Interviewer: The target is a DUF4288 domain-containing protein from Actinomycetes: MTALFFPPSSRGPEETRRWFAVRCVLALTTEPDAGAAVGTTPYEERVTLWFADSAGEAIELAETEVRDYLAAVDEVDSGPLLSQAYELEGEPGHGLEVFSLIRSSPLPPQEYVDRFFDTGDELQRDVGA

The starting design is an 84-residue minibinder: QESKVVKASQWLVRAKNPDTGEYVTFDLTLYFNKNGNLVRVTVDGETAPLKDGIFTFEVGGMEFEIDASEQSPHRKFPNLRRLR

This is the structural model for those sequences.
Amino acid sequence: MTALFFPPSSRGPEETRRWFAVRCVLALTTEPDAGAAVGTTPYEERVTLWFADSAGEAIELAETEVRDYLAAVDEVDSGPLLSQAYELEGEPGHGLEVFSLIRSSPLPPQEYVDRFFDTGDELQRDVGA
Amino acid sequence: QESKVVKASQWLVRAKNPDTGEYVTFDLTLYFNKNGNLVRVTVDGETAPLKDGIFTFEVGGMEFEIDASEQSPHRKFPNLRRLR
Repeated sequence: MTALFFPPSSRGPEETRRWFAVRCVLALTTEPDAGAAVGTTPYEERVTLWFADSAGEAIELAETEVRDYLAAVDEVDSGPLLSQAYELEGEPGHGLEVFSLIRSSPLPPQEYVDRFFDTGDELQRDVGA
Repeated sequence: QESKVVKASQWLVRAKNPDTGEYVTFDLTLYFNKNGNLVRVTVDGETAPLKDGIFTFEVGGMEFEIDASEQSPHRKFPNLRRLR
């Protein structure tokens, strides 16, 4: 007699709700009453986390949040240019990676960081001038 | 212990055609060998052709490429470029 000697149940792969990270790439346009021609277009990448039944649902939730976000900052909602959903390996928490992406660039490392991640354009002007 | 997550990475991708404003959605799967090199890409289950380390495919009138050297089984998002 050993009927109750199951290991603790683990949920199978058909578990409905899982964590997803969704990356959305947005083109931010100025107020549409001013026209469409802009010398530069700001772009925003947003990564959000969703507890959802599918990657499709996660994207729908993320794009709804983008719509709410753009409405709150008075931007035109033209929808993301690209949305990508990735299922996380576990629950969000200490040490879980939710974003990583490799980019190639001809820039040397110090110029790459200064160009895209450091707001020290003033610093370059002040230091070298 | 299942290692398919380590050897294959899957995303759902929703992309806007800038010419029409219409969206397409596709499953993207990247398959890596034991050395962490990208060796196969499928789009909605169909194998994308490979030439000179670059996988290309077309969905909804848009062409995309995935450079094998910019992918890793340990990265959360693919570097996916629209070619045309």

Where do they meet?

Designer: The binder's first strand pairs with the target's backbone at L81, S83 and A85, and its side chains reach A55, I59 and E63 on a target helix. A binder loop, E70 to N79, covers target Q84, Y86 and much of E97 to S104. All structures and outcomes here are computed predictions, not measurements.

Interviewer: Each round starts from the best design so far, the template. What about E70->K? Binder E70 hydrogen-bonds to the side chain and backbone of target S104.

Designer: Predicted binding is greatly reduced, and no reliable pose emerges. Lysine cannot accept hydrogen bonds as glutamate does, which probably costs the attachment to S104.

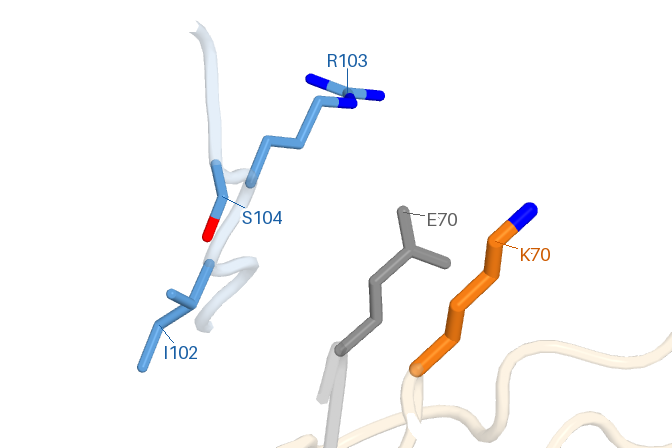
E70->K, with the old side chain gray, the new one orange, and target I102, R103 and S104 blue. The close-ups each come from a single predicted structure, whose polar contacts are dashed; only those that persist from model to model count as bonds in the text.

Interviewer: Next is R14->K + A15->P + N79->S + L80->R. R14 meets target I59, E63 and S83, and N79 meets target L101 and I102. A15 and L80 only graze the target.

Designer: This variant underperforms in silico and cannot be placed with confidence. Proline may disturb the strand pairing, but the four effects are inseparable.

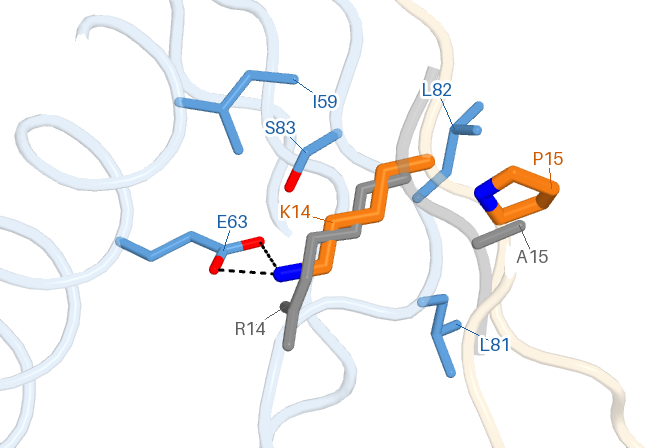
R14->K + A15->P beside target I59, E63 and L81 to S83.

Interviewer: And K76->H? The lysine lies against target Y86 and E97 to F99, and its backbone bonds to S100.

Designer: The change is predicted to be tolerated, with no gain, so the template stays. Histidine merely brushes target E97 and S100, suggesting that the lysine's packing is dispensable.

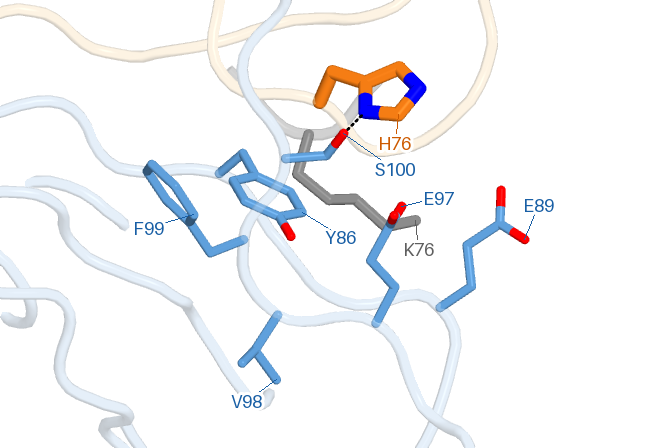
K76->H near target Y86, E89 and E97 to S100.

Interviewer: W11 rests on target A85 and Y86. What does W11->Y do?

Designer: It is predicted to strengthen binding and enters the template. The smaller ring packs on Y86 alone, so the contacts don't explain the gain.

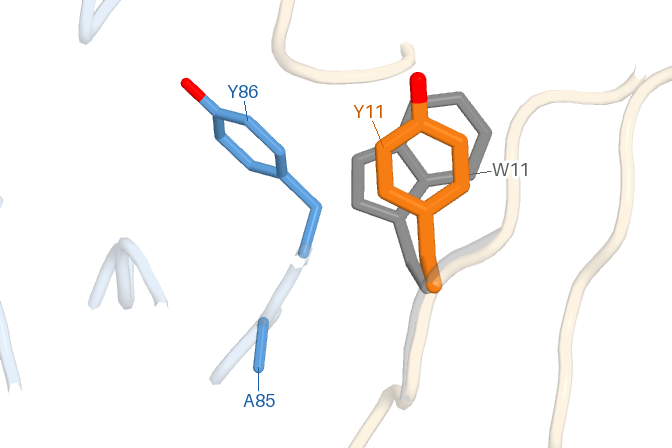
W11->Y beside target A85 and Y86.

Interviewer: How about F77->L? This loop phenylalanine sits among target A21, R23, V47, Q84, Y86 and F99, with a backbone bond to S100.

Designer: Predicted binding is reduced. Leucine retains target R23, Y86, F99 and the S100 bond but loses the rest. Binder K76 also loses a backbone bond to S100, and binder P78 leaves Q84. The loop may sit less snugly in this template.

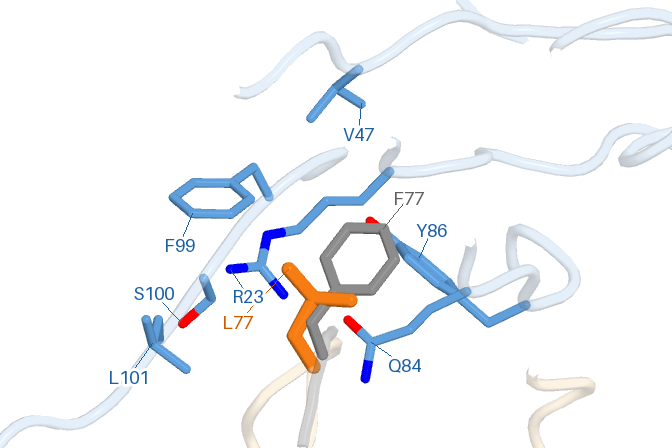
F77->L among target R23, V47, Q84, Y86 and F99.

Interviewer: Take Y11->W + L12->F + R14->V + E70->A. On the target, Y11 touches Y86, L12 touches A55 and I59, R14 forms a salt bridge with E63, and E70 bonds to S104.

Designer: The set is predicted to be severely damaging, leaving no dependable pose. Removing polar links from both strand and loop is a plausible cause, though neither loss is isolated.

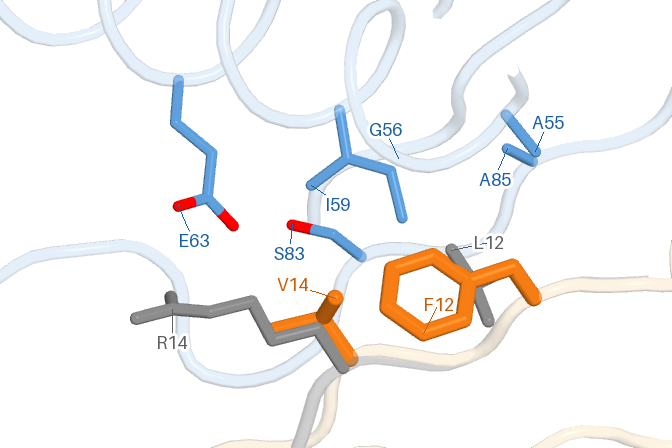
L12->F + R14->V laid onto the earlier design's pose, near target A55, I59 and E63.

Interviewer: What of L12->V + H74->Y + K76->Y + F77->T? L12 meets the target helix, H74 skims target E97 and S100, and K76 and F77 both contact target Y86, F99 and S100.

Designer: Together they are predicted to weaken binding. V12 preserves leucine's contacts, Y74 stays peripheral, and Y76 reaches target L88 and E89. However, T77 holds only target R23 and F99, and binder R14 stops packing on E63. Threonine may be too small and polar here, but the other changes could contribute.

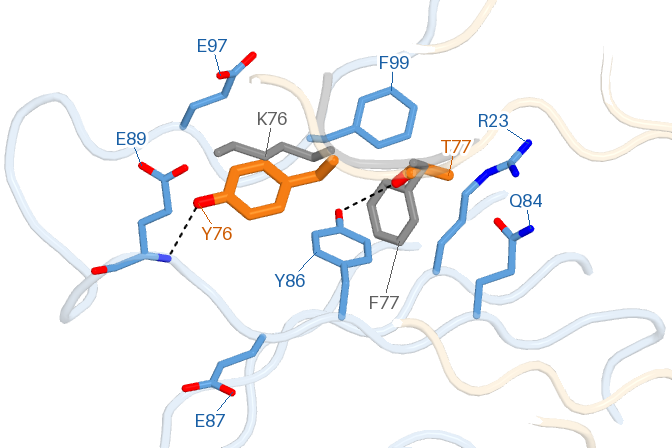
F77->T + K76->Y near target R23, Q84, Y86, E89 and F99.

Interviewer: In the loop, R75 lies on target S100 and I102. How does R75->V fare?

Designer: It outperforms the template in silico and is carried forward. Valine keeps both contacts and adds target L101. A compact hydrophobic side chain probably suits this largely nonpolar patch better than a long, charged one.

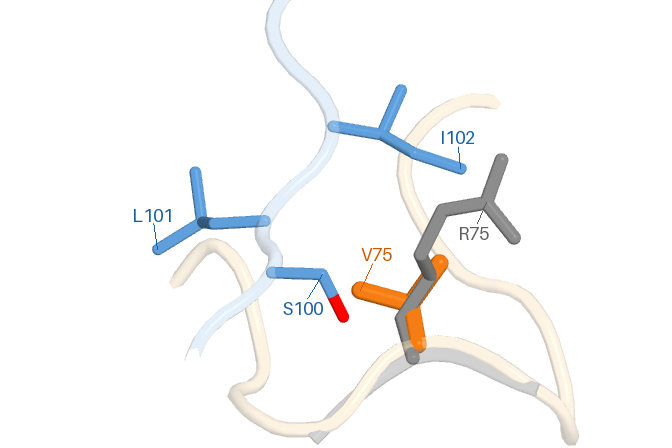
R75->V beside target S100, L101 and I102.

Interviewer: And E70->F, replacing the glutamate bonded to target S104?

Designer: That is predicted to weaken binding sharply. The ring still touches S104, but both hydrogen bonds disappear. Together with the lysine result, this suggests the position needs a hydrogen-bond acceptor.

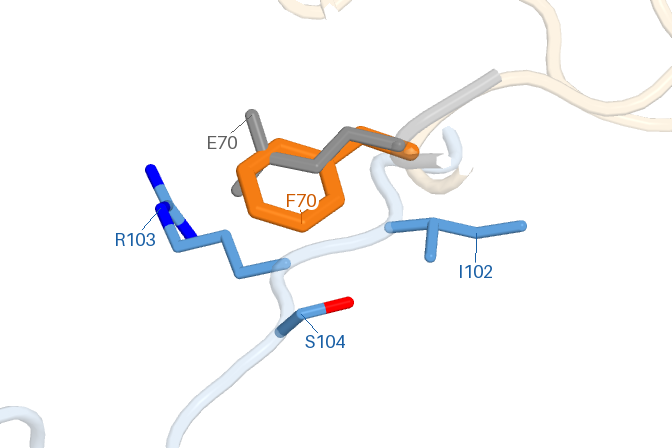
E70->F beside target I102, R103 and S104.

Interviewer: Consider D27->H + S72->A + F77->W + P78->S. D27 has no stable target contact, S72 grazes target I102, F77 occupies the pocket by target Y86 and F99, and P78 rests on target Q84.

Designer: The variant underperforms by a wide margin in silico. The binder shifts, W77 and S78 make no lasting contact, and E70 lets go of target S104. Tryptophan may be too bulky, although it is not tested alone.

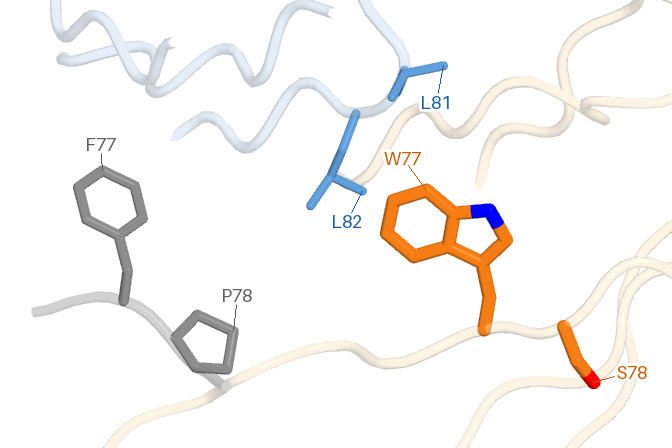
F77->W + P78->S, with the old binder laid onto the new pose, near target L81 and L82.

Interviewer: Q10 only brushes target A85 and Y86. What follows from Q10->E?

Designer: Predicted binding is essentially unchanged, and Q10 stays. Glutamate makes the same faint contacts, so its charge probably matters little at this edge.

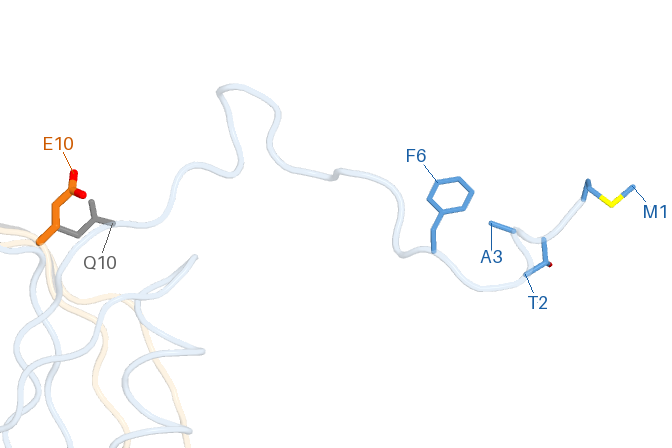
Q10->E with target M1, T2, A3 and F6.

Interviewer: Then R14->W + A15->V + D27->V + P78->K? R14 pairs with target E63, A15 skims target L81 and L82, D27 is off the interface, and P78 touches target Q84.

Designer: Predicted binding is much reduced, and the binder's placement is uncertain. Losing the salt bridge while crowding the strand could explain it, but no single change can be blamed.

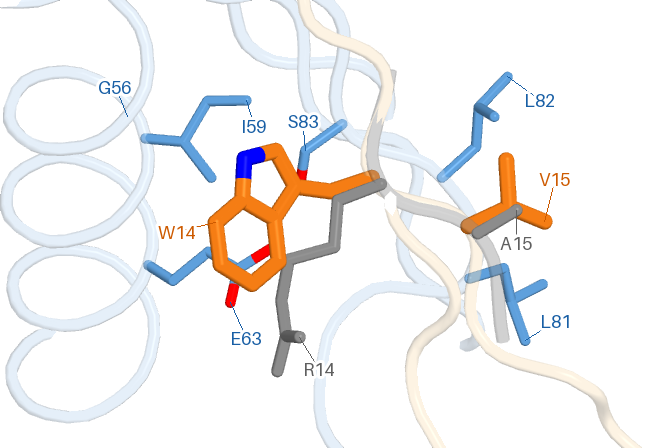
R14->W + A15->V laid onto the earlier design's pose, near target I59, E63 and L81 to S83.

Interviewer: What does F77->L do with V75 present? Here the ring contacts target A21, R23, Q84, Y86 and F99.

Designer: This time it is predicted to be tolerated, though the template keeps F77. The neighbouring binder residues lose the same contacts as before, but leucine now retains target Q84 and gives up only A21. Its cost seems to depend on the surrounding loop.

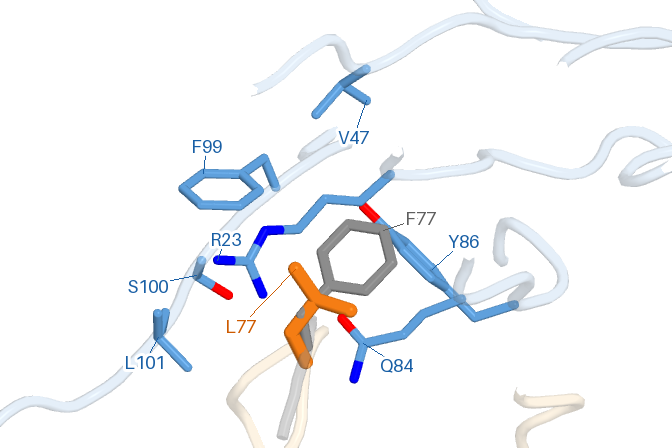
F77->L among target R23, Q84, Y86, F99 and S100.

Interviewer: And D19->E, at a loop position with no persistent target contact?

Designer: It performs about level in silico and is not adopted. Glutamate keeps the charge and also stays clear of the target, which likely explains that.

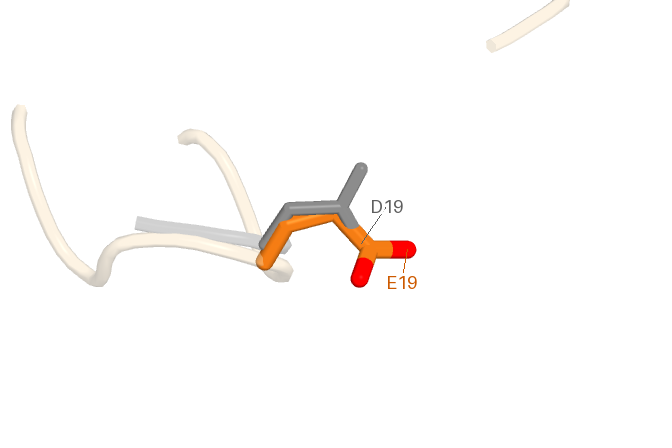
D19->E, with no target residue close enough to draw.

Interviewer: How about K16->L + P18->L + F77->L + R82->V? K16 lies on target L81 and bonds to the backbones of target L81 and S78. F77 fills its pocket, while P18 and R82 lack steady target contacts.

Designer: Predicted binding is improved, and all four join the template. L16 loses the S78 bond but keeps its hold on L81, which L18 now lightly touches. L77 sits as it did in its previous round, binder P78 leaves Q84, and V82 stays off the interface. A more hydrophobic setting for target L81 may help, but the source of the gain is unresolved.

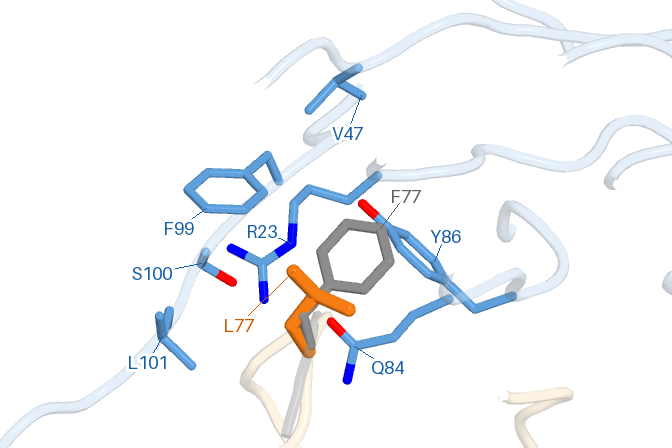
F77->L with target R23, V47, Q84, Y86 and F99.

Interviewer: L16 now packs against target L81 and pairs with its backbone. What about L16->E?

Designer: It is predicted to be highly damaging, with no trustworthy pose. Lysine and leucine both offer nonpolar carbon to L81, whereas glutamate probably brings a negative charge too close to it.

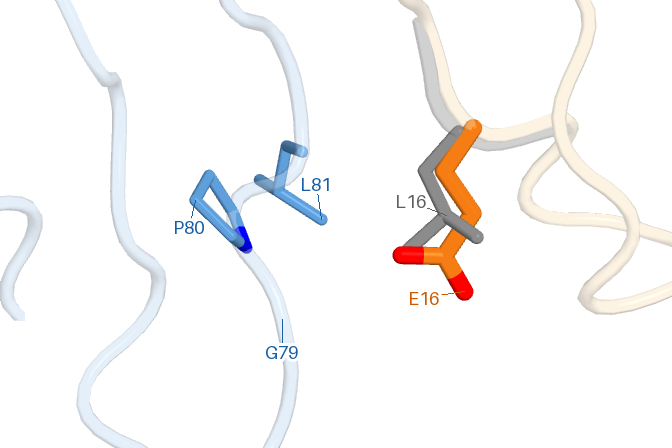
L16->E beside target G79, P80 and L81.

Interviewer: And V13->H + R14->N + A15->S + R81->H? V13 touches target Q84, R14 meets target I59 and E63, A15 makes only glancing contact, and binder R81 has no stable target partner.

Designer: This set underperforms heavily in silico, and no convincing complex forms. Asparagine cannot supply the salt bridge, and three adjacent substitutions may unsettle the strand, but their shares are unknown.

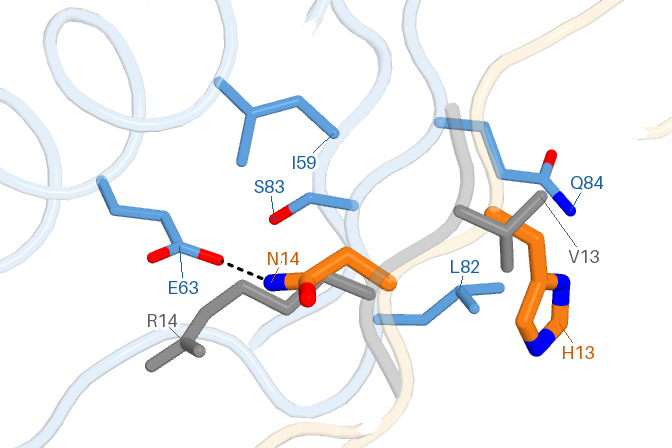
R14->N + V13->H near target I59, E63 and L82 to Q84.

Interviewer: Which design comes out best overall?

Designer: The one carrying W11->Y + K16->L + P18->L + R75->V + F77->L + R82->V, which far outperforms the start in silico and has a confidently predicted interface: QESKVVKASQYLVRALNLDTGEYVTFDLTLYFNKNGNLVRVTVDGETAPLKDGIFTFEVGGMEFEIDASEQSPHVKLPNLRVLR

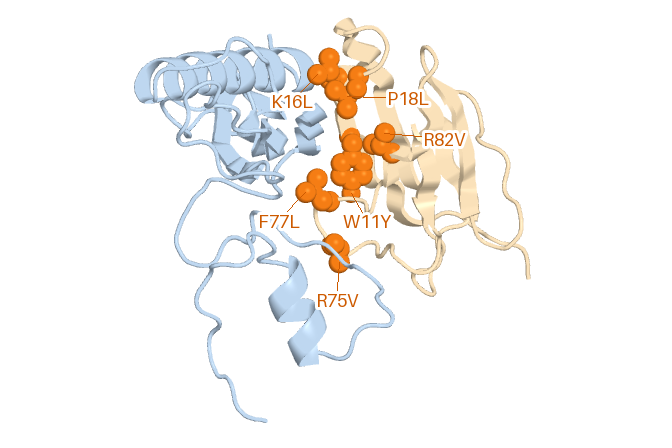
The final complex, with the target pale blue, the binder pale orange, and side chains that differ from the start as orange spheres.

Interviewer: So what does this target want from a binder?

Designer: The predictions favor a strand paired with target L81, S83 and A85. Along it, they prefer tyrosine to tryptophan at binder position 11, against target Y86. The best design keeps L12 on target A55 and I59, V13 on target Q84, and leucine at 16 on target L81. Arginine at 14 supplies the salt bridge to target E63. Every variant replacing it underperforms in silico, though always with other changes present.

In the loop, they favor glutamate at 70 for hydrogen bonds to target S104, valine at 75 against target L101 and I102, and a hydrophobic residue at 77 beside target Y86 and F99. That can be phenylalanine or, with V75 present, leucine. Binder positions 10, 19 and 76 appear more forgiving.

They argue against lysine or phenylalanine at 70 and glutamate at 16. More tentatively, because those changes come in groups, they also discourage proline within the pairing strand and threonine or tryptophan at 77.